Side-chain changes in an antibody Fv against an XRE family regulator

This site on an XRE family transcriptional regulator from Microbacteriaceae mixes acidic loop residues with helices bearing both polar and hydrophobic side chains. A binder must cover nonpolar surface while replacing the water it strips from charged groups. All structures and binding outcomes here are computed, not measured.

Target: MASLDDADDSYPLESEKDILGRRLRLLVDAWEFQNRDTFTFPMLSAHLEAAGLKLSRPRWSYMLNATGFLVSDKRLLSGIASFFDVDEQYLVDLSSAPPSSVVAQLEFVKELREQRVERFAARNLAGVSPETLRLISAAIRTSRAKRREENGSESGS

Starting design: VH: QVQLVESGGGVVQPGRSLRLSCAASGFTFEDHHMHWVRQAPGKGLEWVAIIYKSGLLMYYADSVKGRFTISRDNSKNTLHLQMNSLRAEDTAIYYCARTLRPAGFFRSRGVLDVWGQGTTVTVSS VL: QSVLTQPPSVSEAPRQRVTISCSGSSSNSGNGEVNWYQQFPGKAPKLLIYYNDTRHSGVSDRFSGSKSGTSASLAISGLQSEDEAYYYCAAPVRNSPAVVFGGGTKLTVL

Predicted structure:
Amino acid sequence: MASLDDADDSYPLESEKDILGRRLRLLVDAWEFQNRDTFTFPMLSAHLEAAGLKLSRPRWSYMLNATGFLVSDKRLLSGIASFFDVDEQYLVDLSSAPPSSVVAQLEFVKELREQRVERFAARNLAGVSPETLRLISAAIRTSRAKRREENGSESGS
Amino acid sequence: QVQLVESGGGVVQPGRSLRLSCAASGFTFEDHHMHWVRQAPGKGLEWVAIIYKSGLLMYYADSVKGRFTISRDNSKNTLHLQMNSLRAEDTAIYYCARTLRPAGFFRSRGVLDVWGQGTTVTVSS
Amino acid sequence: QSVLTQPPSVSEAPRQRVTISCSGSSSNSGNGEVNWYQQFPGKAPKLLIYYNDTRHSGVSDRFSGSKSGTSASLAISGLQSEDEAYYYCAAPVRNSPAVVFGGGTKLTVL
Repeated sequence: MASLDDADDSYPLESEKDILGRRLRLLVDAWEFQNRDTFTFPMLSAHLEAAGLKLSRPRWSYMLNATGFLVSDKRLLSGIASFFDVDEQYLVDLSSAPPSSVVAQLEFVKELREQRVERFAARNLAGVSPETLRLISAAIRTSRAKRREENGSESGS
Repeated sequence: QVQLVESGGGVVQPGRSLRLSCAASGFTFEDHHMHWVRQAPGKGLEWVAIIYKSGLLMYYADSVKGRFTISRDNSKNTLHLQMNSLRAEDTAIYYCARTLRPAGFFRSRGVLDVWGQGTTVTVSS
Repeated sequence: QSVLTQPPSVSEAPRQRVTISCSGSSSNSGNGEVNWYQQFPGKAPKLLIYYNDTRHSGVSDRFSGSKSGTSASLAISGLQSEDEAYYYCAAPVRNSPAVVFGGGTKLTVL
């Protein structure tokens, strides 16, 4: 009998705790870029308290740094998603693929930051398809790479 | 056809309760946050409450907090508003409304693109 | 405590242009936040403009929105009798999923 391993024993390369921490850090970074402001924990805490939710500063820090136990309180995670104005699924369901619209928008903001785009109106992303966002990101990356190659010299046209 | 239909309005005495319902059709109900908005006779629009698409998170106007409970049943495509301890100032047409888009990074919650025709609540002795 | 202030009424002749203002203290991010609704007597509100200046699907290009500083405006060009209605601006409350509506503006077409 061929030794068929009936157990597909796969571990995620990244724990759910690590996924949550990474997603929260991405949200804070995107929030600061969009609002041109520094995120502070009291802003989040006040938002959560309006929905009858409590989050301590130490617990928030543990979540961000993926230390301690996984926070799986779905109502709390939904409240955090609400503050960042992101699809609740992005934080509440770590085992499924993240919503494609959220991924595309966050990757677009990340690309803007990496290419040192200093100003972009957030509404320009509303209603833009994930495919269009990816095409624009690629164009920005290509344009910046070409400019670096030609550093200090514009071709006479 | 995207549609919202409210029901459950009526005339009640102060201190009594009513439960409003909103039946949704023609769209994926569980992809949208849902709101209640009311309009007193001859007055403007007043936001009442939101429930997030998962049903896990709710926010209320200060004027109704502690008295009203918003809820949803995604398996039945219905939204509800339980109104307790009703007061004369709760007299209004109550509209349910959905967000323009499913929840997303930038614009999930404040744009109300589809409204029902409303149900009337009158609180008087 | 956000408050959106609209004039109680405006009027203008047919085929002219009218502007309805919406002023508030809650506009502080530079992002598209103000939405506009039309309501005929006895009917539900209808979304016209969202994110300051984006027309909702099926809305005539005679309707346009803009925002400058803390003041937003709805403009209606080529005014027609069927534009006679109430117009409400709305915006989210800062740091809250709550929505605030302006007091509404009655548009009369002379």

H: and L: mark the binder's heavy and light chains, each numbered sequentially; unprefixed residues are the target's. Each variant is compared with the template, the best design so far.

The first variant has histidine in place of H:Ser54, leucine in place of H:Gly104, arginine in place of L:Thr54 and isoleucine in place of L:Asn95. H:Ser54 hydrogen-bonds to Glu88 and L:Asn95 to His47; the others make little contact. Once these changes are made, the predicted interaction is undermined. H:Leu104 takes over Leu27 and Val86 from H:Phe105, and the Glu88 hydrogen bonds from H:54 disappear, so new packing may not repay lost polar pairing.

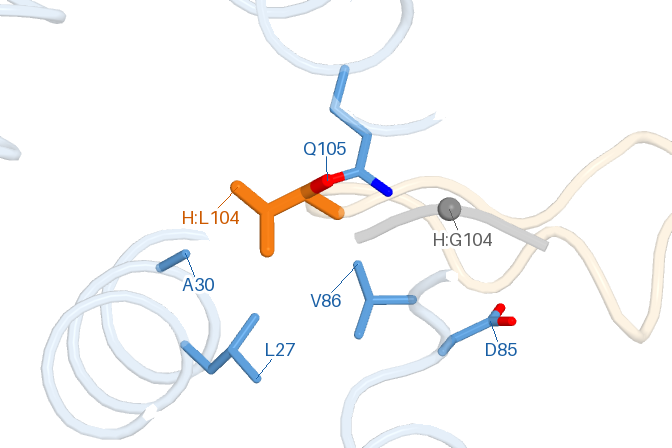
Leucine in place of H:Gly104 near Leu27, Val86 and Gln105, with the old side chain gray (overlaid on the new pose), the new orange and target residues blue. Throughout, dashed lines are the polar contacts of just the one model drawn; only those that persist from model to model count as bonds in the text.

In CDR-H3, isoleucine in place of H:Phe105 and leucine in place of H:Phe106 remove rings that contact Leu27, Val86 and Leu106, and Gln34, Ala122 and Leu125, respectively. Given these changes, the variant is expected to surpass the template in binding, and replaces it. H:Ile105 keeps Gln105 and Leu106, while H:Leu106 covers Ala122, Leu125 and Ala126. Smaller aliphatic groups may fit these helices more comfortably.

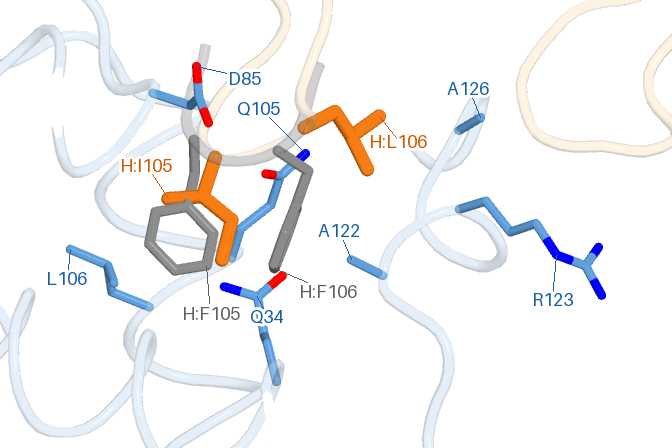
Isoleucine and leucine in place of H:Phe105 and H:Phe106, with Gln105, Leu106, Ala122 and Ala126.

Serine in place of H:Lys53, which salt-bridges Asp87, accompanies leucine in place of H:Gly104, whose backbone bonds to Ser101. In the modelled complex, the pair reduces affinity. Serine bonds to Glu88 and leucine meets Ala122, but the Asp87 bridge and that of H:Arg109 to Asp85 vanish, a plausible cost on this acidic loop.

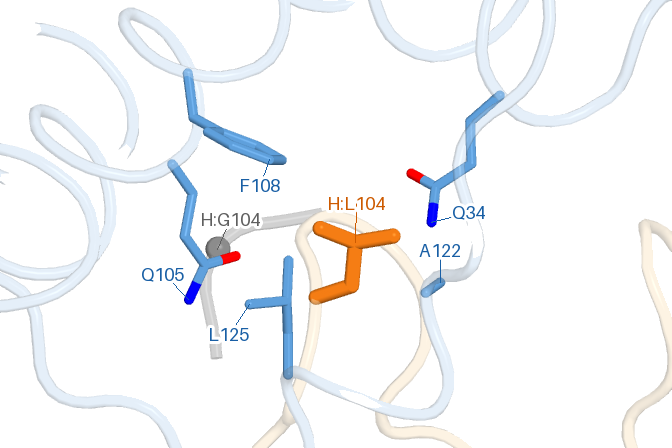
Leucine in place of H:Gly104, old binder overlaid, with Gln105, Phe108 and Ala122.

Next come phenylalanine in place of H:Tyr52, isoleucine in place of H:Leu56 and asparagine in place of L:Pro97. The tyrosine hydrogen-bonds to Ser82, the leucine contacts Lys74 and Arg75, and the proline grazes His47. Computed binding is much weaker. Phenylalanine lacks the hydroxyl for Ser82, isoleucine loses Lys74, and L:Asn97 bonds to His47 as H:Tyr59 loosens there. Disruption across CDR-H2 is the likely cause.

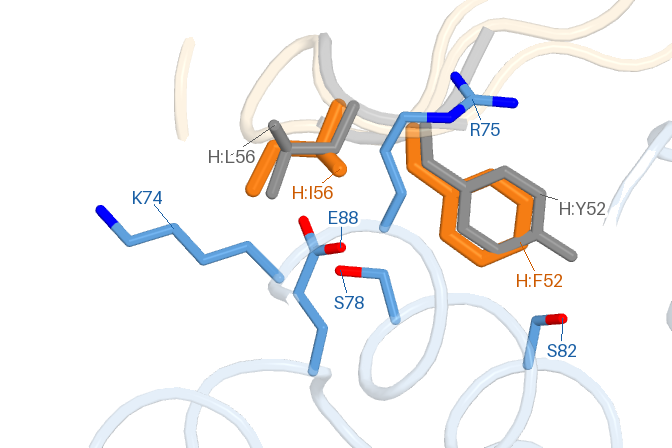
Phenylalanine and isoleucine in place of H:Tyr52 and H:Leu56, with Lys74, Arg75, Ser82 and Glu88.

Another variant has asparagine in place of H:Tyr52, aspartate in place of H:Leu56, isoleucine in place of H:Met58 and phenylalanine in place of H:Leu106. These residues touch Ser82, Arg75, Ala51 (faintly) and Ala122, respectively. It is likely a far poorer binder than the template. No reliable complex emerges, so contacts cannot explain the result.

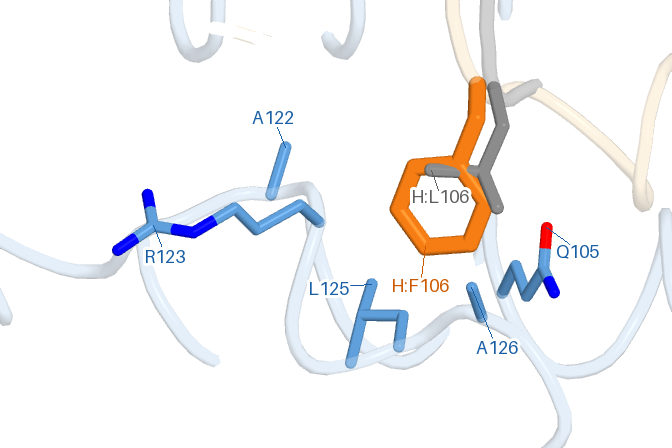
Phenylalanine in place of H:Leu106, with Ala122, Leu125 and Ala126.

Phenylalanine in place of H:Gly104, leucine in place of L:Asp53 and isoleucine in place of L:Ser96 alter residues that bond to Ser101, salt-bridge Arg123 and brush His47. Predicted binding afterward is about the same, and the template stays. The pose shifts and the ring reaches Phe108, Val109 and Leu133, perhaps offsetting the lost bridge and the departure of H:Leu106 from its patch.

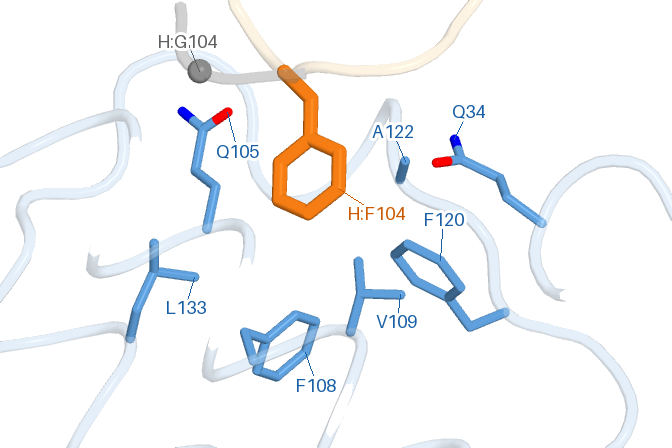
Phenylalanine in place of H:Gly104, old binder overlaid, with Phe108, Val109 and Leu133.

Glutamine in place of H:Arg107 and proline in place of L:Arg94 remove the partners of Asp85 and Asp37. Once both changes are made, the modelled interaction is roughly preserved, and neither is kept. Glutamine holds Asp85 through a backbone hydrogen bond, and H:Gly104 gains one with Asp87, possibly compensating for the salt bridges.

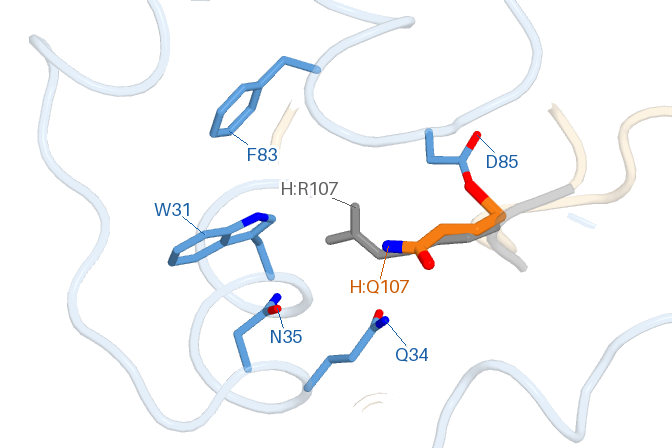
Glutamine in place of H:Arg107, with Gln34, Asn35 and Asp85.

Aspartate in place of H:Gly104, valine in place of H:Ile105 and glutamate in place of H:Arg107 affect contacts with Ser101, with Gln105 and Leu106, and with Asp85. Given these changes, the variant is expected to fall far short of the template. Valine loses Leu106, H:Leu106 leaves Ala122 and Leu125, and neither acid finds a partner. Repulsion from Asp85 and Asp87 may contribute.

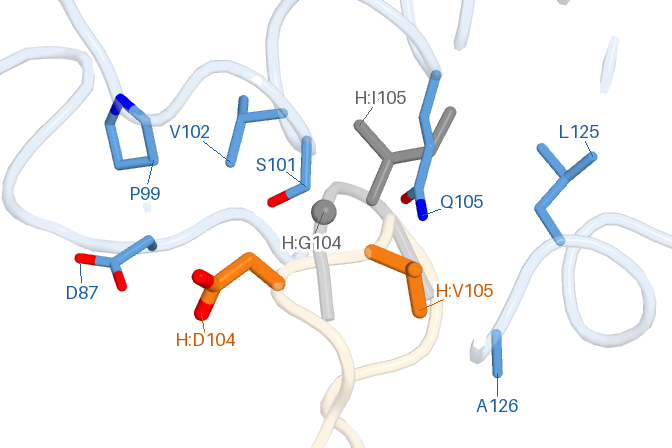
Aspartate and valine in place of H:Gly104 and H:Ile105, with Asp87, Ser101 and Gln105.

Serine in place of H:Lys53 returns with glutamate in place of both H:Ala103 and H:Arg107. The old residues pair with Asp87, skim Gln105 and pair with Asp85. For the complex, the combination is predicted to reduce affinity. H:Glu107 makes backbone-mediated bonds but sits near the like charge of Asp87, and both salt bridges are gone, suggesting an electrostatic penalty.

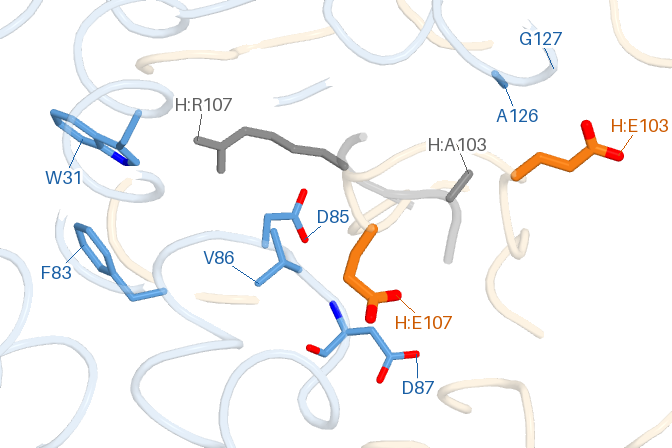
Glutamate in place of H:Ala103 and H:Arg107, with Asp85, Asp87 and Ala126.

Arginine in place of H:Gly104, the partner of Ser101, joins serine in place of L:Pro97, which lightly touches His47 and Ser82. The computed result is weaker binding. Arginine rests on Gln105 without a salt bridge, and H:Tyr52 loses its Ser82 hydrogen bond; either could matter.

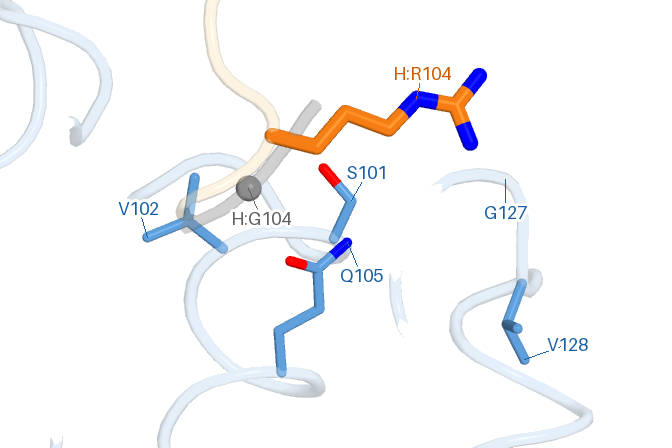
Arginine in place of H:Gly104, with Ser101, Val102 and Gln105.

Glutamate in place of H:Leu56, lysine in place of H:Arg107 and arginine in place of L:Ser96 alter contacts with Lys74 and Arg75, with Asp85 and, marginally, with His47. This is likely a poorer binder than the template. Glutamate loses Lys74 and bridges neither basic residue, suggesting that their aliphatic stems are what H:56 uses. Lysine touches Asp85 without bridging it.

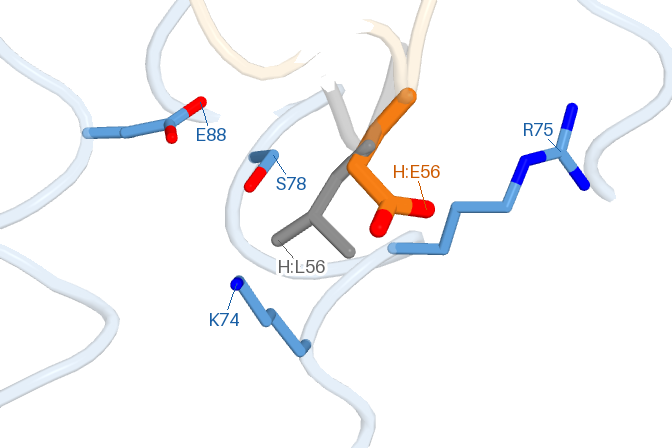
Glutamate in place of H:Leu56, with Lys74, Arg75 and Ser78.

Glutamine in place of H:Met58, arginine in place of H:Thr99 and isoleucine in place of H:Leu100 involve residues without steady contacts, though the methionine grazes Ala51. Predicted binding afterward is stronger, and this variant becomes the template. H:Arg99 salt-bridges Asp85 while the other two remain peripheral, making charge pairing the likeliest, though unisolated, cause.

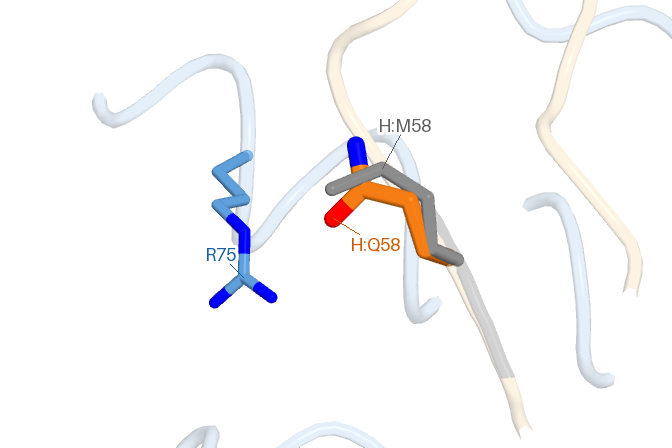
Glutamine in place of H:Met58, with Arg75.

A further variant has asparagine in place of H:His33, aspartate in place of H:Ala103, leucine in place of H:Gly104 and arginine in place of H:Ser108. The first two old residues skim Glu88 and Gln105; the others make backbone bonds to Ser101 and Asp85. Once these changes are made, the predicted interaction is strengthened, and all are carried forward. H:Leu104 contacts Gln105 and Leu106, with backbone bonds to Gln34 and Gln105, while H:Ile105 reaches Phe108. Since this leucine also appears in weaker variants, any benefit probably depends on its neighbours.

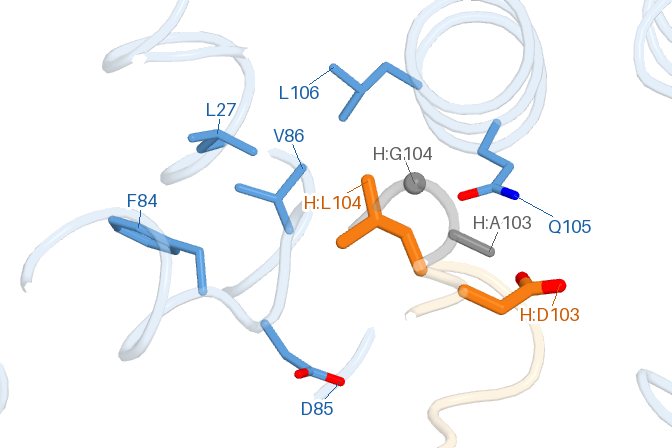
Aspartate and leucine in place of H:Ala103 and H:Gly104, old binder overlaid, with Val86, Gln105 and Leu106.

Histidine in place of H:Tyr59, which bonds to His47 and covers Ala50 and Ala51, is paired with tyrosine in place of H:Pro102, which rests on Asp85. Given both changes, the variant is expected to fall short of the template. H:Tyr102 spreads to Val86 and Asp87, but histidine retains only Ala50, apparently too short to bond to His47.

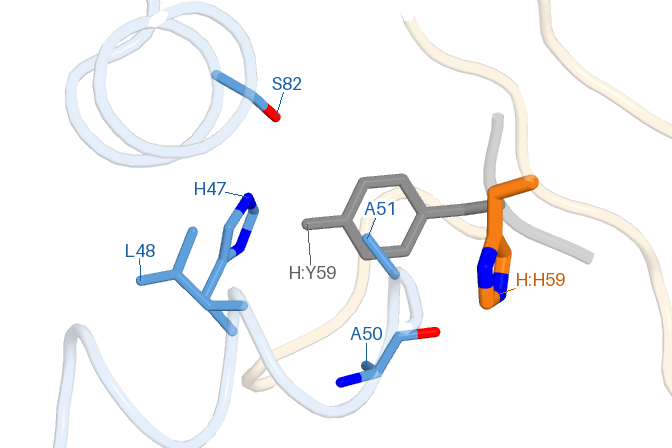
Histidine in place of H:Tyr59, with His47, Ala50 and Ala51.

Glutamine in place of H:Ile105, aspartate in place of H:Leu106 and histidine in place of L:Asn95 affect contacts with Phe108, Phe120 and Leu133, with Ala122 and Ala126, and with His47. In the modelled complex, this set greatly reduces affinity. Histidine keeps the His47 backbone bond, but glutamine packs only against Leu125 and aspartate is nearly disengaged. Polar groups probably cannot replace the hydrophobic packing.

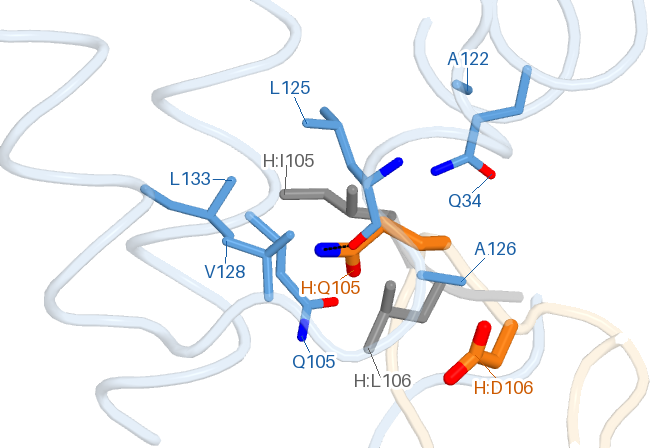
Glutamine and aspartate in place of H:Ile105 and H:Leu106, with Ala122, Ala126 and Leu133.

The best design is the thirteenth variant, predicted to bind far better than the start, with a confidently modelled interface. It carries H:Asn33, H:Gln58, H:Arg99, H:Ile100, H:Asp103, H:Leu104, H:Ile105, H:Leu106 and H:Arg108, with the light chain unchanged.

Final design: VH: QVQLVESGGGVVQPGRSLRLSCAASGFTFEDHNMHWVRQAPGKGLEWVAIIYKSGLLQYYADSVKGRFTISRDNSKNTLHLQMNSLRAEDTAIYYCARRIRPDLILRRRGVLDVWGQGTTVTVSS VL: QSVLTQPPSVSEAPRQRVTISCSGSSSNSGNGEVNWYQQFPGKAPKLLIYYNDTRHSGVSDRFSGSKSGTSASLAISGLQSEDEAYYYCAAPVRNSPAVVFGGGTKLTVL

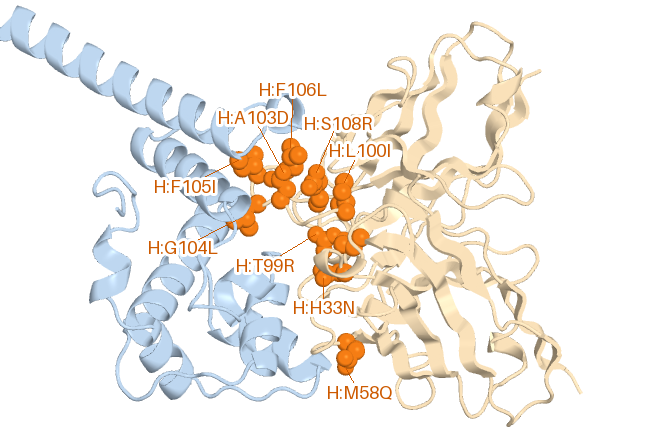
The final complex, target pale blue and binder pale orange, with side chains that differ from the start as orange spheres.

The predictions favor aliphatic side chains at H:105 and H:106, against Phe108, Phe120, Leu133, Ala122 and Ala126, with leucine at H:104 in a suitable loop context. They favor positive partners for the acidic loop, H:Lys53 for Asp87 and H:Arg99 for Asp85. In CDR-H2 they favor tyrosines at H:52 and H:59 for Ser82 and His47, serine at H:54 for Glu88, and leucine at H:56 against Lys74 and Arg75. They disfavor acids at H:56 or H:107, charges at H:104, and polar groups at H:105 and H:106. Because changes are tested in groups, each single-position preference remains an inference.